Student: Which surface of the target does this binder cover? The target is a DUF503 domain-containing protein from a Chloroflexota bacterium, and the binder is an antibody Fv.

Target sequence: MFVACLRLTLAMPENESLKGKRAVVHRLRDRVRQRFPVAVAEIESLDDRRLATIGVACVSNNAAHGHAVLMSIRDFVEDLRLDAELRDVETESLQAF
Starting design, heavy variable domain then light: VH: EVQLQESGAELVRPGTSVKMSCKAAGYTFTDSTVGWVKQRPGHGLEWIGDIDLDDGEINYNEKFKGKATLTADTSSSTAYMQLSSLTSEDSALYYCARSPILGYALFDYWGQGTLVTVSA VL: DIVMTQSPASLSASVGETVTITCRASENVGSFLTWYQQKQGKSPQLLVYNALLLAEGVPSRFSGSGSGTQFSLKINSLQPEDFGSYYCQHDKPGESTFGTGTKLEIK

Computed backbone of the complex, before any changes:
Amino acid sequence: MFVACLRLTLAMPENESLKGKRAVVHRLRDRVRQRFPVAVAEIESLDDRRLATIGVACVSNNAAHGHAVLMSIRDFVEDLRLDAELRDVETESLQAF
Amino acid sequence: EVQLQESGAELVRPGTSVKMSCKAAGYTFTDSTVGWVKQRPGHGLEWIGDIDLDDGEINYNEKFKGKATLTADTSSSTAYMQLSSLTSEDSALYYCARSPILGYALFDYWGQGTLVTVSA
Amino acid sequence: DIVMTQSPASLSASVGETVTITCRASENVGSFLTWYQQKQGKSPQLLVYNALLLAEGVPSRFSGSGSGTQFSLKINSLQPEDFGSYYCQHDKPGESTFGTGTKLEIK
Repeated sequence: MFVACLRLTLAMPENESLKGKRAVVHRLRDRVRQRFPVAVAEIESLDDRRLATIGVACVSNNAAHGHAVLMSIRDFVEDLRLDAELRDVETESLQAF
Repeated sequence: EVQLQESGAELVRPGTSVKMSCKAAGYTFTDSTVGWVKQRPGHGLEWIGDIDLDDGEINYNEKFKGKATLTADTSSSTAYMQLSSLTSEDSALYYCARSPILGYALFDYWGQGTLVTVSA
Repeated sequence: DIVMTQSPASLSASVGETVTITCRASENVGSFLTWYQQKQGKSPQLLVYNALLLAEGVPSRFSGSGSGTQFSLKINSLQPEDFGSYYCQHDKPGESTFGTGTKLEIK
């Protein structure tokens, strides 16, 4: 079993509040979960109103396929009209069992 | 179970209008987008447009602007498409289809189609 | 408008063969690519979405691949129920275009 992991770093340099950040994070999470069969959560920088770190996980029986799904999610997030800039994308594949 | 029931076949004259319906059941209508697709024999599928039932946003294929008008009645879970100024080119099978992805034309359930025949 | 061109337009194959259908977009559509199957006299059915993901209930002999402008649908070990027409579609926000279609016929 492979777990494909994606970490997205979003910057909101003009955002003034945690409420404003939560709206961006909720929209991203909801849109990604609607379109892809994945788990999504904010995983780091929880108290930073200008930075959001989003984790995404996908289960696959093929590491290359799992990675391709994550790249599709990156492309989808880049096309979303968020009040945020995508600054970093990191991937990892974990073999379990 | 998700169901999309389209209205019955229409035989109409050139220059008139027709309004067809698509009644949804088995899911939350306002959490979806409804799209409309034209199919003529031997011509494949053409996207006409869609309506996001959460925020009311409508997108049209430029080819069908002025031809098609999309509306919906959320109280009856029914989407509508009106075709105006009908010509023989409008004779086709018209599908409604649901997208569970708001604002995107990714169609996971389709109606049975409404056959429109424009004849003098 | 983004033009979606499928190849081949028609394909003859035997049960048990493996076939590949391609779809080319005139502009980059990322992973916003869907495949539908339409059997004679029936409504289209969702087959593959987001270029790579099988819809619920679709057999694992189907697979989608590609991104950007070049996409493929592969069907391993054709079954009698796989004959029909196949359409790709892009669904970028605010617009959509279906491909030209591929008719898969029994040889």

Tutor: It covers a charged patch built from helices and a nearby loop. Target R27, R31, Q34 and R35 form a largely basic side, leading into F36 and P37. Across from them lie H65, A68, S72, D75, F76, E78 and D79, which are more acidic, then L80 and R81. In the starting model, heavy I101 and Y104 (CDR3) pack on Q34/R35 and on F76. Light N50 (CDR2) hydrogen-bonds to R35, and light D91 (CDR3) forms a salt bridge with it. Residues are numbered straight along each chain. Every structure and every verdict here is computed from a modelled interface; nothing has been measured.

Student: The starting design is the current lead, then. How does predicted affinity change with light S31G/N50R/L52F, one change in CDR1 and two in CDR2?

Tutor: Predicted affinity falls, so the starting design stays the current lead. Before the changes, S31 packs on S72, L52 on A68, and N50 bonds to R35's side chain and backbone. The mutant has no dependable modelled pose, so its new contacts can't be read. One likely problem is N50R, which sets a positive charge beside R35, but the three changes can't be separated.

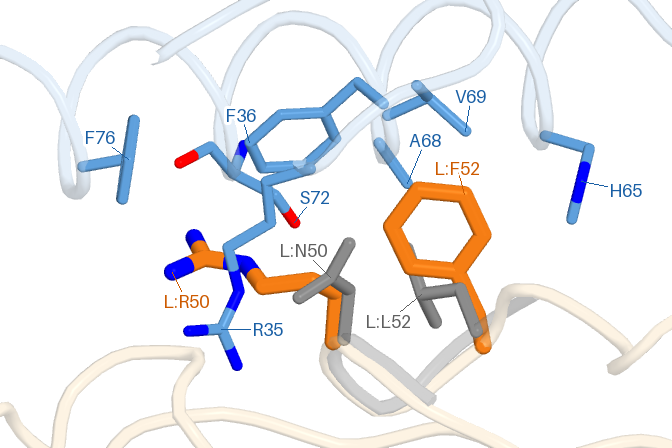
Light N50R and L52F laid onto the earlier design's pose, near target R35, F36, H65, A68, V69, S72 and F76; old side chains are gray, new ones orange and target residues blue. The close-ups each come from a single predicted structure, whose polar contacts are dashed; the description keeps to bonds found in a majority of the models.

Student: Would light S31G/Y49E/N50S help or hurt the interaction with the target? Y49 is a framework residue next to CDR2.

Tutor: Hurt, by the prediction, and the lead is unchanged. Y49 only grazes R35 and P37, while N50 holds R35 through hydrogen bonds and also packs on F36. Serine is polar but shorter, so it may not reach as asparagine does. Again the model settles on no reliable pose, and the blame can't be divided.

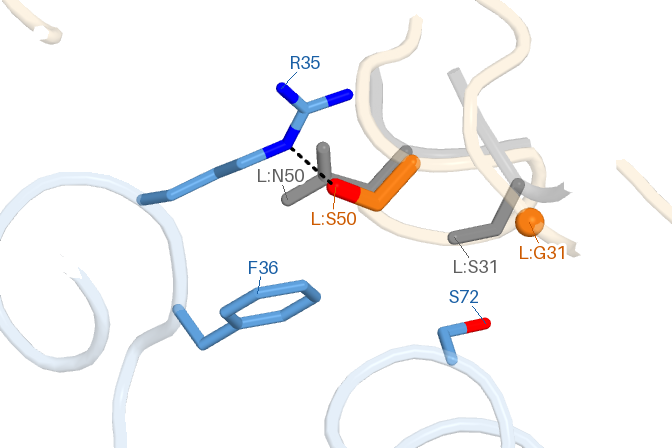
Light N50S and S31G, with target R35, F36 and S72.

Student: Sort light S31R/D91E into a bin: stronger binder, weaker binder or no change.

Tutor: Weaker binder, as predicted; the lead keeps S31 and D91. D91E preserves the negative charge that pairs with R35, but glutamate is longer and may not fit the same space. S31R swaps a small side chain beside S72 for a large charged one. With no trustworthy pose, the model can't say which change matters more.

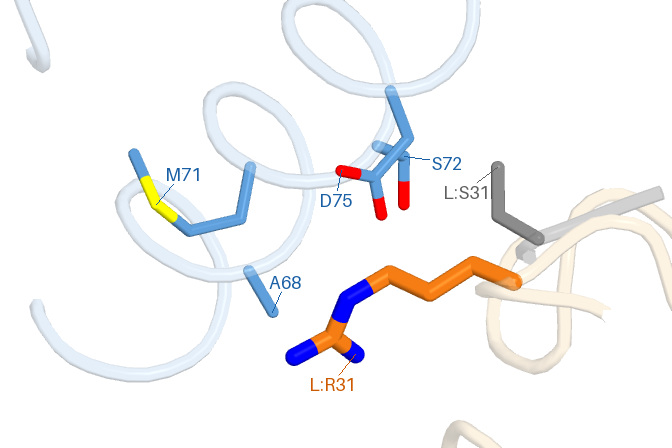
Light S31R, with target A68, M71, S72 and D75.

Student: Is the heavy I101Y/light S31A mutant predicted to strengthen or weaken binding?

Tutor: Predicted to weaken it, so neither change is kept. I101 is a compact greasy residue packed on Q34 and R35, and tyrosine's bulk may be too much there. S31A also removes a hydroxyl near S72. The mutant's pose is too uncertain to show new contacts or to separate the two.

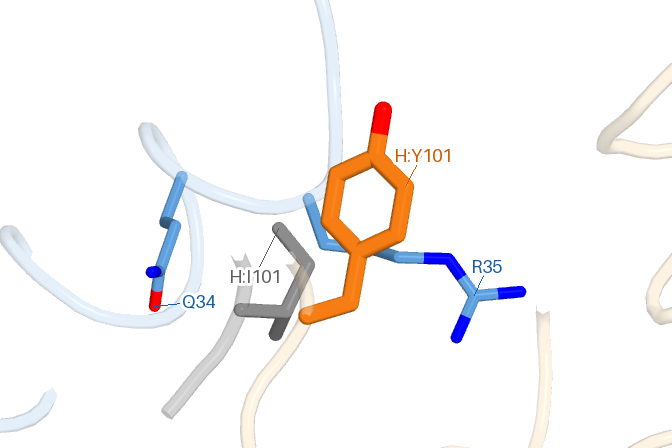
Heavy I101Y, with target Q34 and R35.

Student: What happens to predicted affinity with light Y49W alone?

Tutor: It falls, and Y49 stays in the lead. This is a single change, so the drop belongs to it. The contacts don't explain it, though: Y49 merely skims R35 and P37, and the tryptophan version yields no pose worth interpreting.

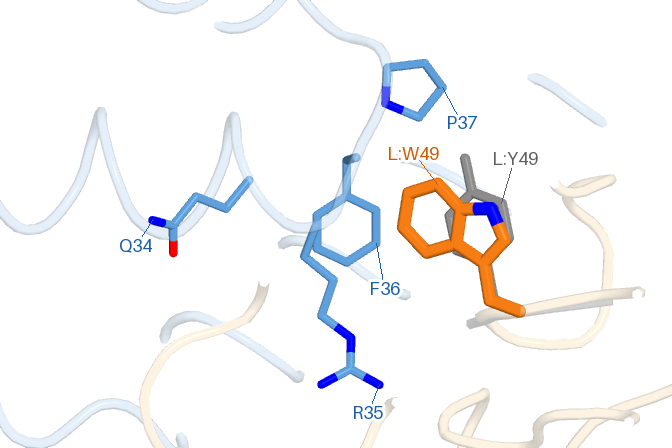
Light Y49W, with target Q34, R35, F36 and P37.

Student: Would heavy D31N/L102P with light G30R help or hurt? That touches heavy CDR1, heavy CDR3 and light CDR1.

Tutor: Help, and by a large predicted margin; this mutant becomes the current lead. G30 and D31 had no steady target contact, and L102 only brushed R31 and Q34. Now light R30 forms salt bridges with D75, E78 and D79, heavy N31 hydrogen-bonds to Q34, and P102 packs on R31. Heavy D54 also gains a salt bridge with R31. Some light F32 packing is lost. Positive R30 facing three acids is a plausible driver, but the changes came together, so none earns sole credit.

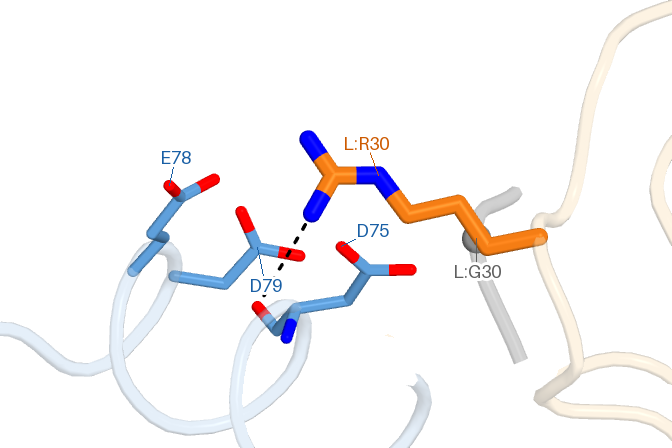
Light G30R, with target D75, E78 and D79.

Student: Building on that lead, which bin suits heavy P102A/light Y49F?

Tutor: Weaker binder, by prediction, and the lead stands. F49 now packs on P37, yet A102 only skims R31 and Q34 where P102 packed on R31. N31's bond to Q34 goes too, as does I101's packing on R31 and F76. The smaller alanine probably covers less of R31, though Y49F may share the blame.

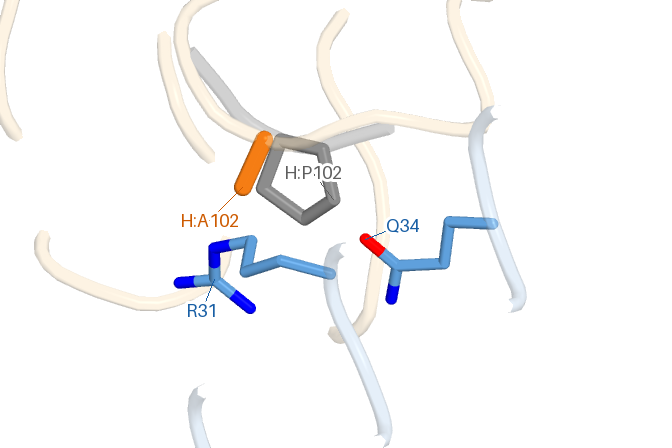
Heavy P102A, with target R31 and Q34.

Student: Is light N50A/L52T predicted to strengthen or weaken binding?

Tutor: To weaken it, severely, so both residues stay as they were. N50 still bonds to R35 in this lead, and L52 now packs on H65. Alanine can't make side-chain hydrogen bonds, a likely part of the loss. The pose is unreliable, and L52T's share is unknown.

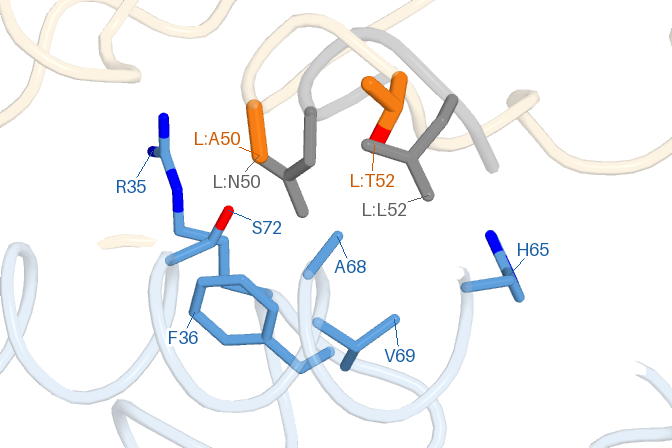
Light N50A and L52T, with target R35, F36, H65, A68, V69 and S72.

Student: How does predicted affinity respond to heavy N31Y with light R30I/N50E?

Tutor: It falls steeply, and the lead is kept. Before the changes, N31 bonds to Q34, R30 pairs with the acids and N50 holds R35. Isoleucine has no charge to offer D75, E78 and D79, which probably costs something. No convincing pose emerges, so the three effects remain tangled.

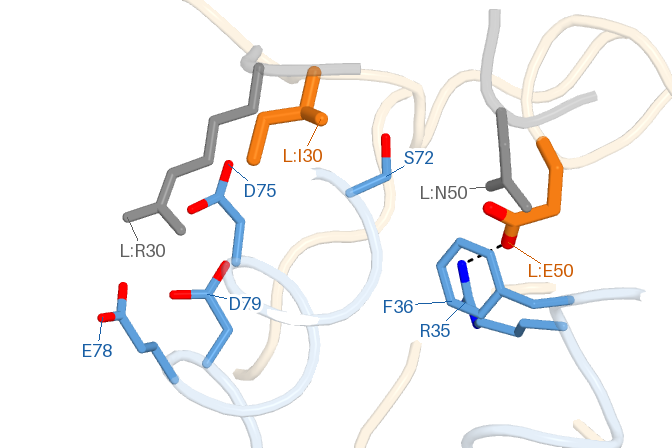
Light R30I and N50E, with target R35, F36, S72, D75, E78 and D79.

Student: Would heavy D55E/P100T/L106G help or hurt? D55 is in CDR2, the others in CDR3.

Tutor: Hurt, strongly, in the predictions; none of the three is adopted. E55 does gain salt bridges with R27 and R81, where D55 touched nothing steadily. T100 grazes Q34 just as P100 did. But L106 packed on R35, and glycine, having no side chain, leaves that contact empty. N31's bond to Q34 and R30's salt bridge with D75 also disappear. New charge pairs evidently don't rescue this combination.

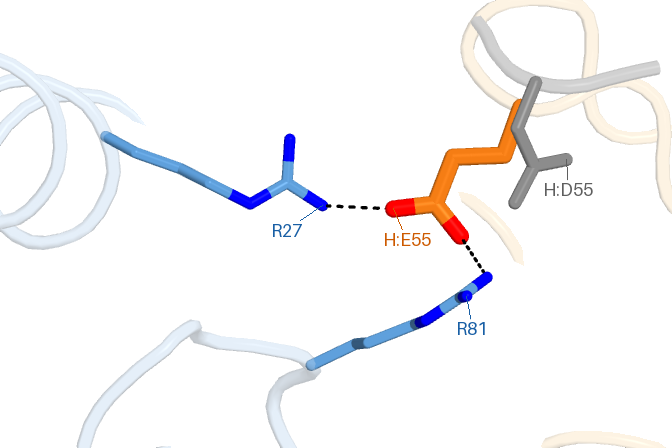
Heavy D55E, with the old binder laid onto the new pose and target R27 and R81.

Student: Sort heavy P102F, on its own.

Tutor: Weaker binder, the model predicts, so P102 remains. F102 packs on both R31 and Q34, more than proline managed. Yet N31 loses its bond to Q34, and I101 no longer packs on R31 or F76. The P102A mutant lost those same neighbouring contacts, so proline seems to suit this loop, though the contacts don't show why.

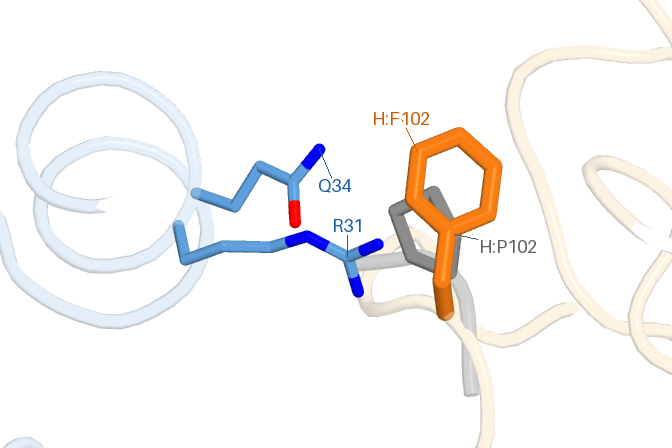
Heavy P102F, with target R31 and Q34.

Student: Is light P93S, in CDR3, predicted to strengthen or weaken binding?

Tutor: Predicted to strengthen it, and S93 joins the current lead. P93 had no steady contact; S93 comes near D79 and R81 without a firm one. The clearer gains are nearby: heavy Y104 hydrogen-bonds to D79 and packs on L80, and light S31 packs on S72. I101 gives up R31 and F76, and L53 gives up P37. A small polar residue may simply suit these charged surroundings better.

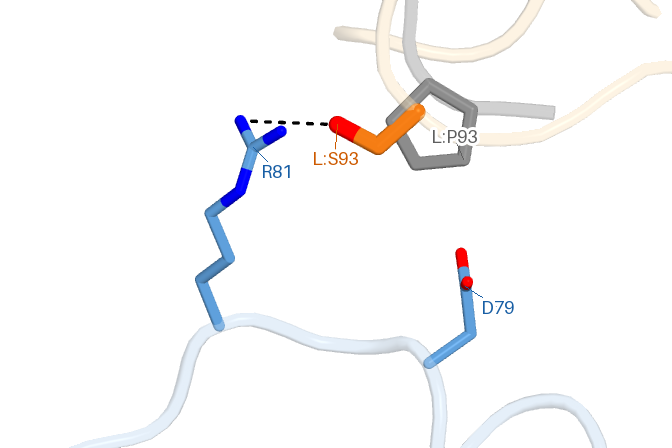
Light P93S, with target D79 and R81.

Student: What does heavy Y104R/light D91K do to predicted affinity?

Tutor: It drops sharply, and the lead is untouched. Y104 packs on F76, D79 and L80, and D91 pairs with R35. D91K puts positive against positive at R35, while Y104R gives up an aromatic ring. Both look costly, but the model offers no solid pose to apportion the loss.

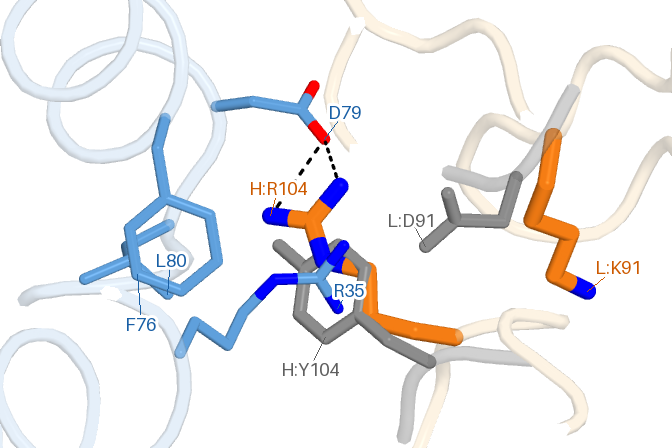
Heavy Y104R and light D91K, with target R35, F76, D79 and L80.

Student: Would heavy I101E help or hurt, with R31 and R35 so close?

Tutor: Hurt, according to the prediction, so I101 stays. E101 does form a salt bridge with R31 and still packs on R35. But D54 loses its own salt bridge with R31, P102 stops packing there, and N31 loses Q34. The new charge pair probably replaces good contacts instead of adding to them.

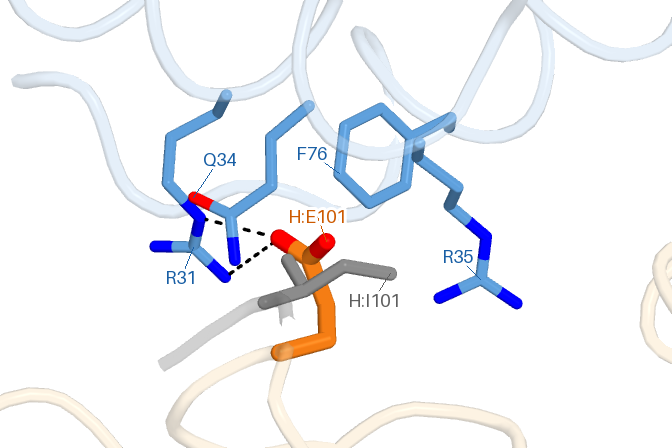
Heavy I101E, with target R31, Q34, R35 and F76.

Student: Which bin for heavy D52N, in CDR2?

Tutor: No change, as predicted; the lead keeps D52. Neither residue touches the target steadily, which fits the flat result. D54 gains a salt bridge with R27 and I101 packs on F76, without a visible benefit.

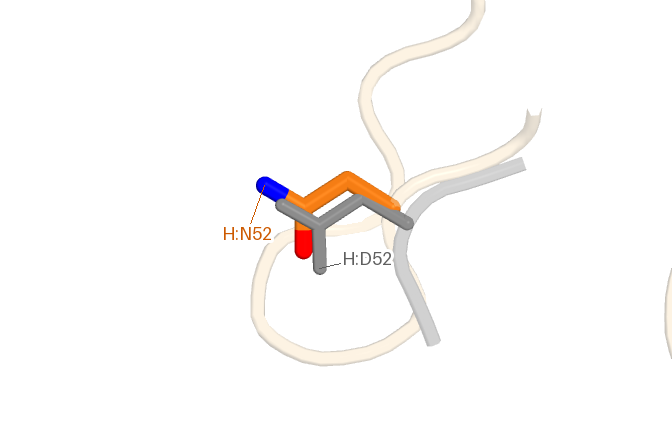
Heavy D52N, with no target residue close enough to be drawn.

Student: Is heavy I101V/light S93R predicted to strengthen or weaken binding?

Tutor: To strengthen it, and this mutant becomes the current lead. V101 keeps Q34 and R35 and adds F76. R93 packs on R81, and its backbone hydrogen-bonds to D79, although its positive charge sits close to R27 and R81. D54 now pairs with R27, and L53 packs on P37 again; S31 loses its bond to D75 and F32 its packing on R35. Valine's smaller greasy side chain seems to fit, but the two changes aren't tested apart.

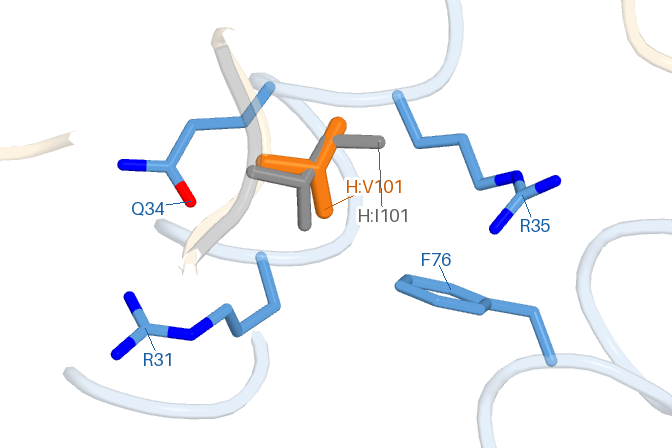
Heavy I101V, with target R31, Q34, R35 and F76.

Student: So which design is best overall?

Tutor: This last one, predicted to bind far better than the start. It carries heavy D31N, I101V and L102P, and light G30R and P93R.

Final design, heavy then light: VH: EVQLQESGAELVRPGTSVKMSCKAAGYTFTNSTVGWVKQRPGHGLEWIGDIDLDDGEINYNEKFKGKATLTADTSSSTAYMQLSSLTSEDSALYYCARSPVPGYALFDYWGQGTLVTVSA VL: DIVMTQSPASLSASVGETVTITCRASENVRSFLTWYQQKQGKSPQLLVYNALLLAEGVPSRFSGSGSGTQFSLKINSLQPEDFGSYYCQHDKRGESTFGTGTKLEIK

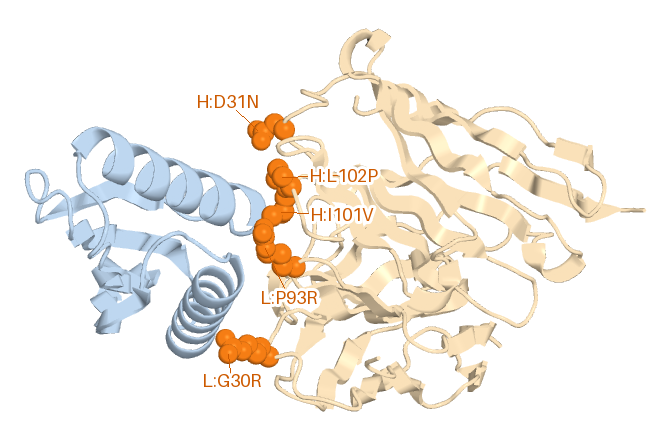
The whole final complex, with the target pale blue, the binder pale orange and the side chains that differ from the start as orange spheres.

Student: What does this target want from a binder?

Tutor: The predictions favor matching its charges while keeping the packing snug. Facing D75 and E78, they favor a positive side chain at light 30. Facing R35, they favor light D91 and the hydrogen-bonding N50; every replacement tried at either loses, though always alongside other changes. Near R27 and R31, heavy D54 supplies useful negative charge.

In heavy CDR3, a compact greasy residue at 101 is favored over tyrosine or glutamate, proline at 102 over alanine or phenylalanine, and probably an aromatic at 104 against F76 and L80. L106 packing on R35 also looks worth keeping. Light 93 tolerates serine and arginine, both predicted better than proline, though arginine was tried only with I101V.

What to avoid is positive charge against R35, and extra bulk or charge in heavy CDR3 that costs neighbouring contacts. Light Y49 is best left alone, even though its contacts don't say why. A new salt bridge is no guarantee: count what it displaces. All of this remains prediction until someone measures binding.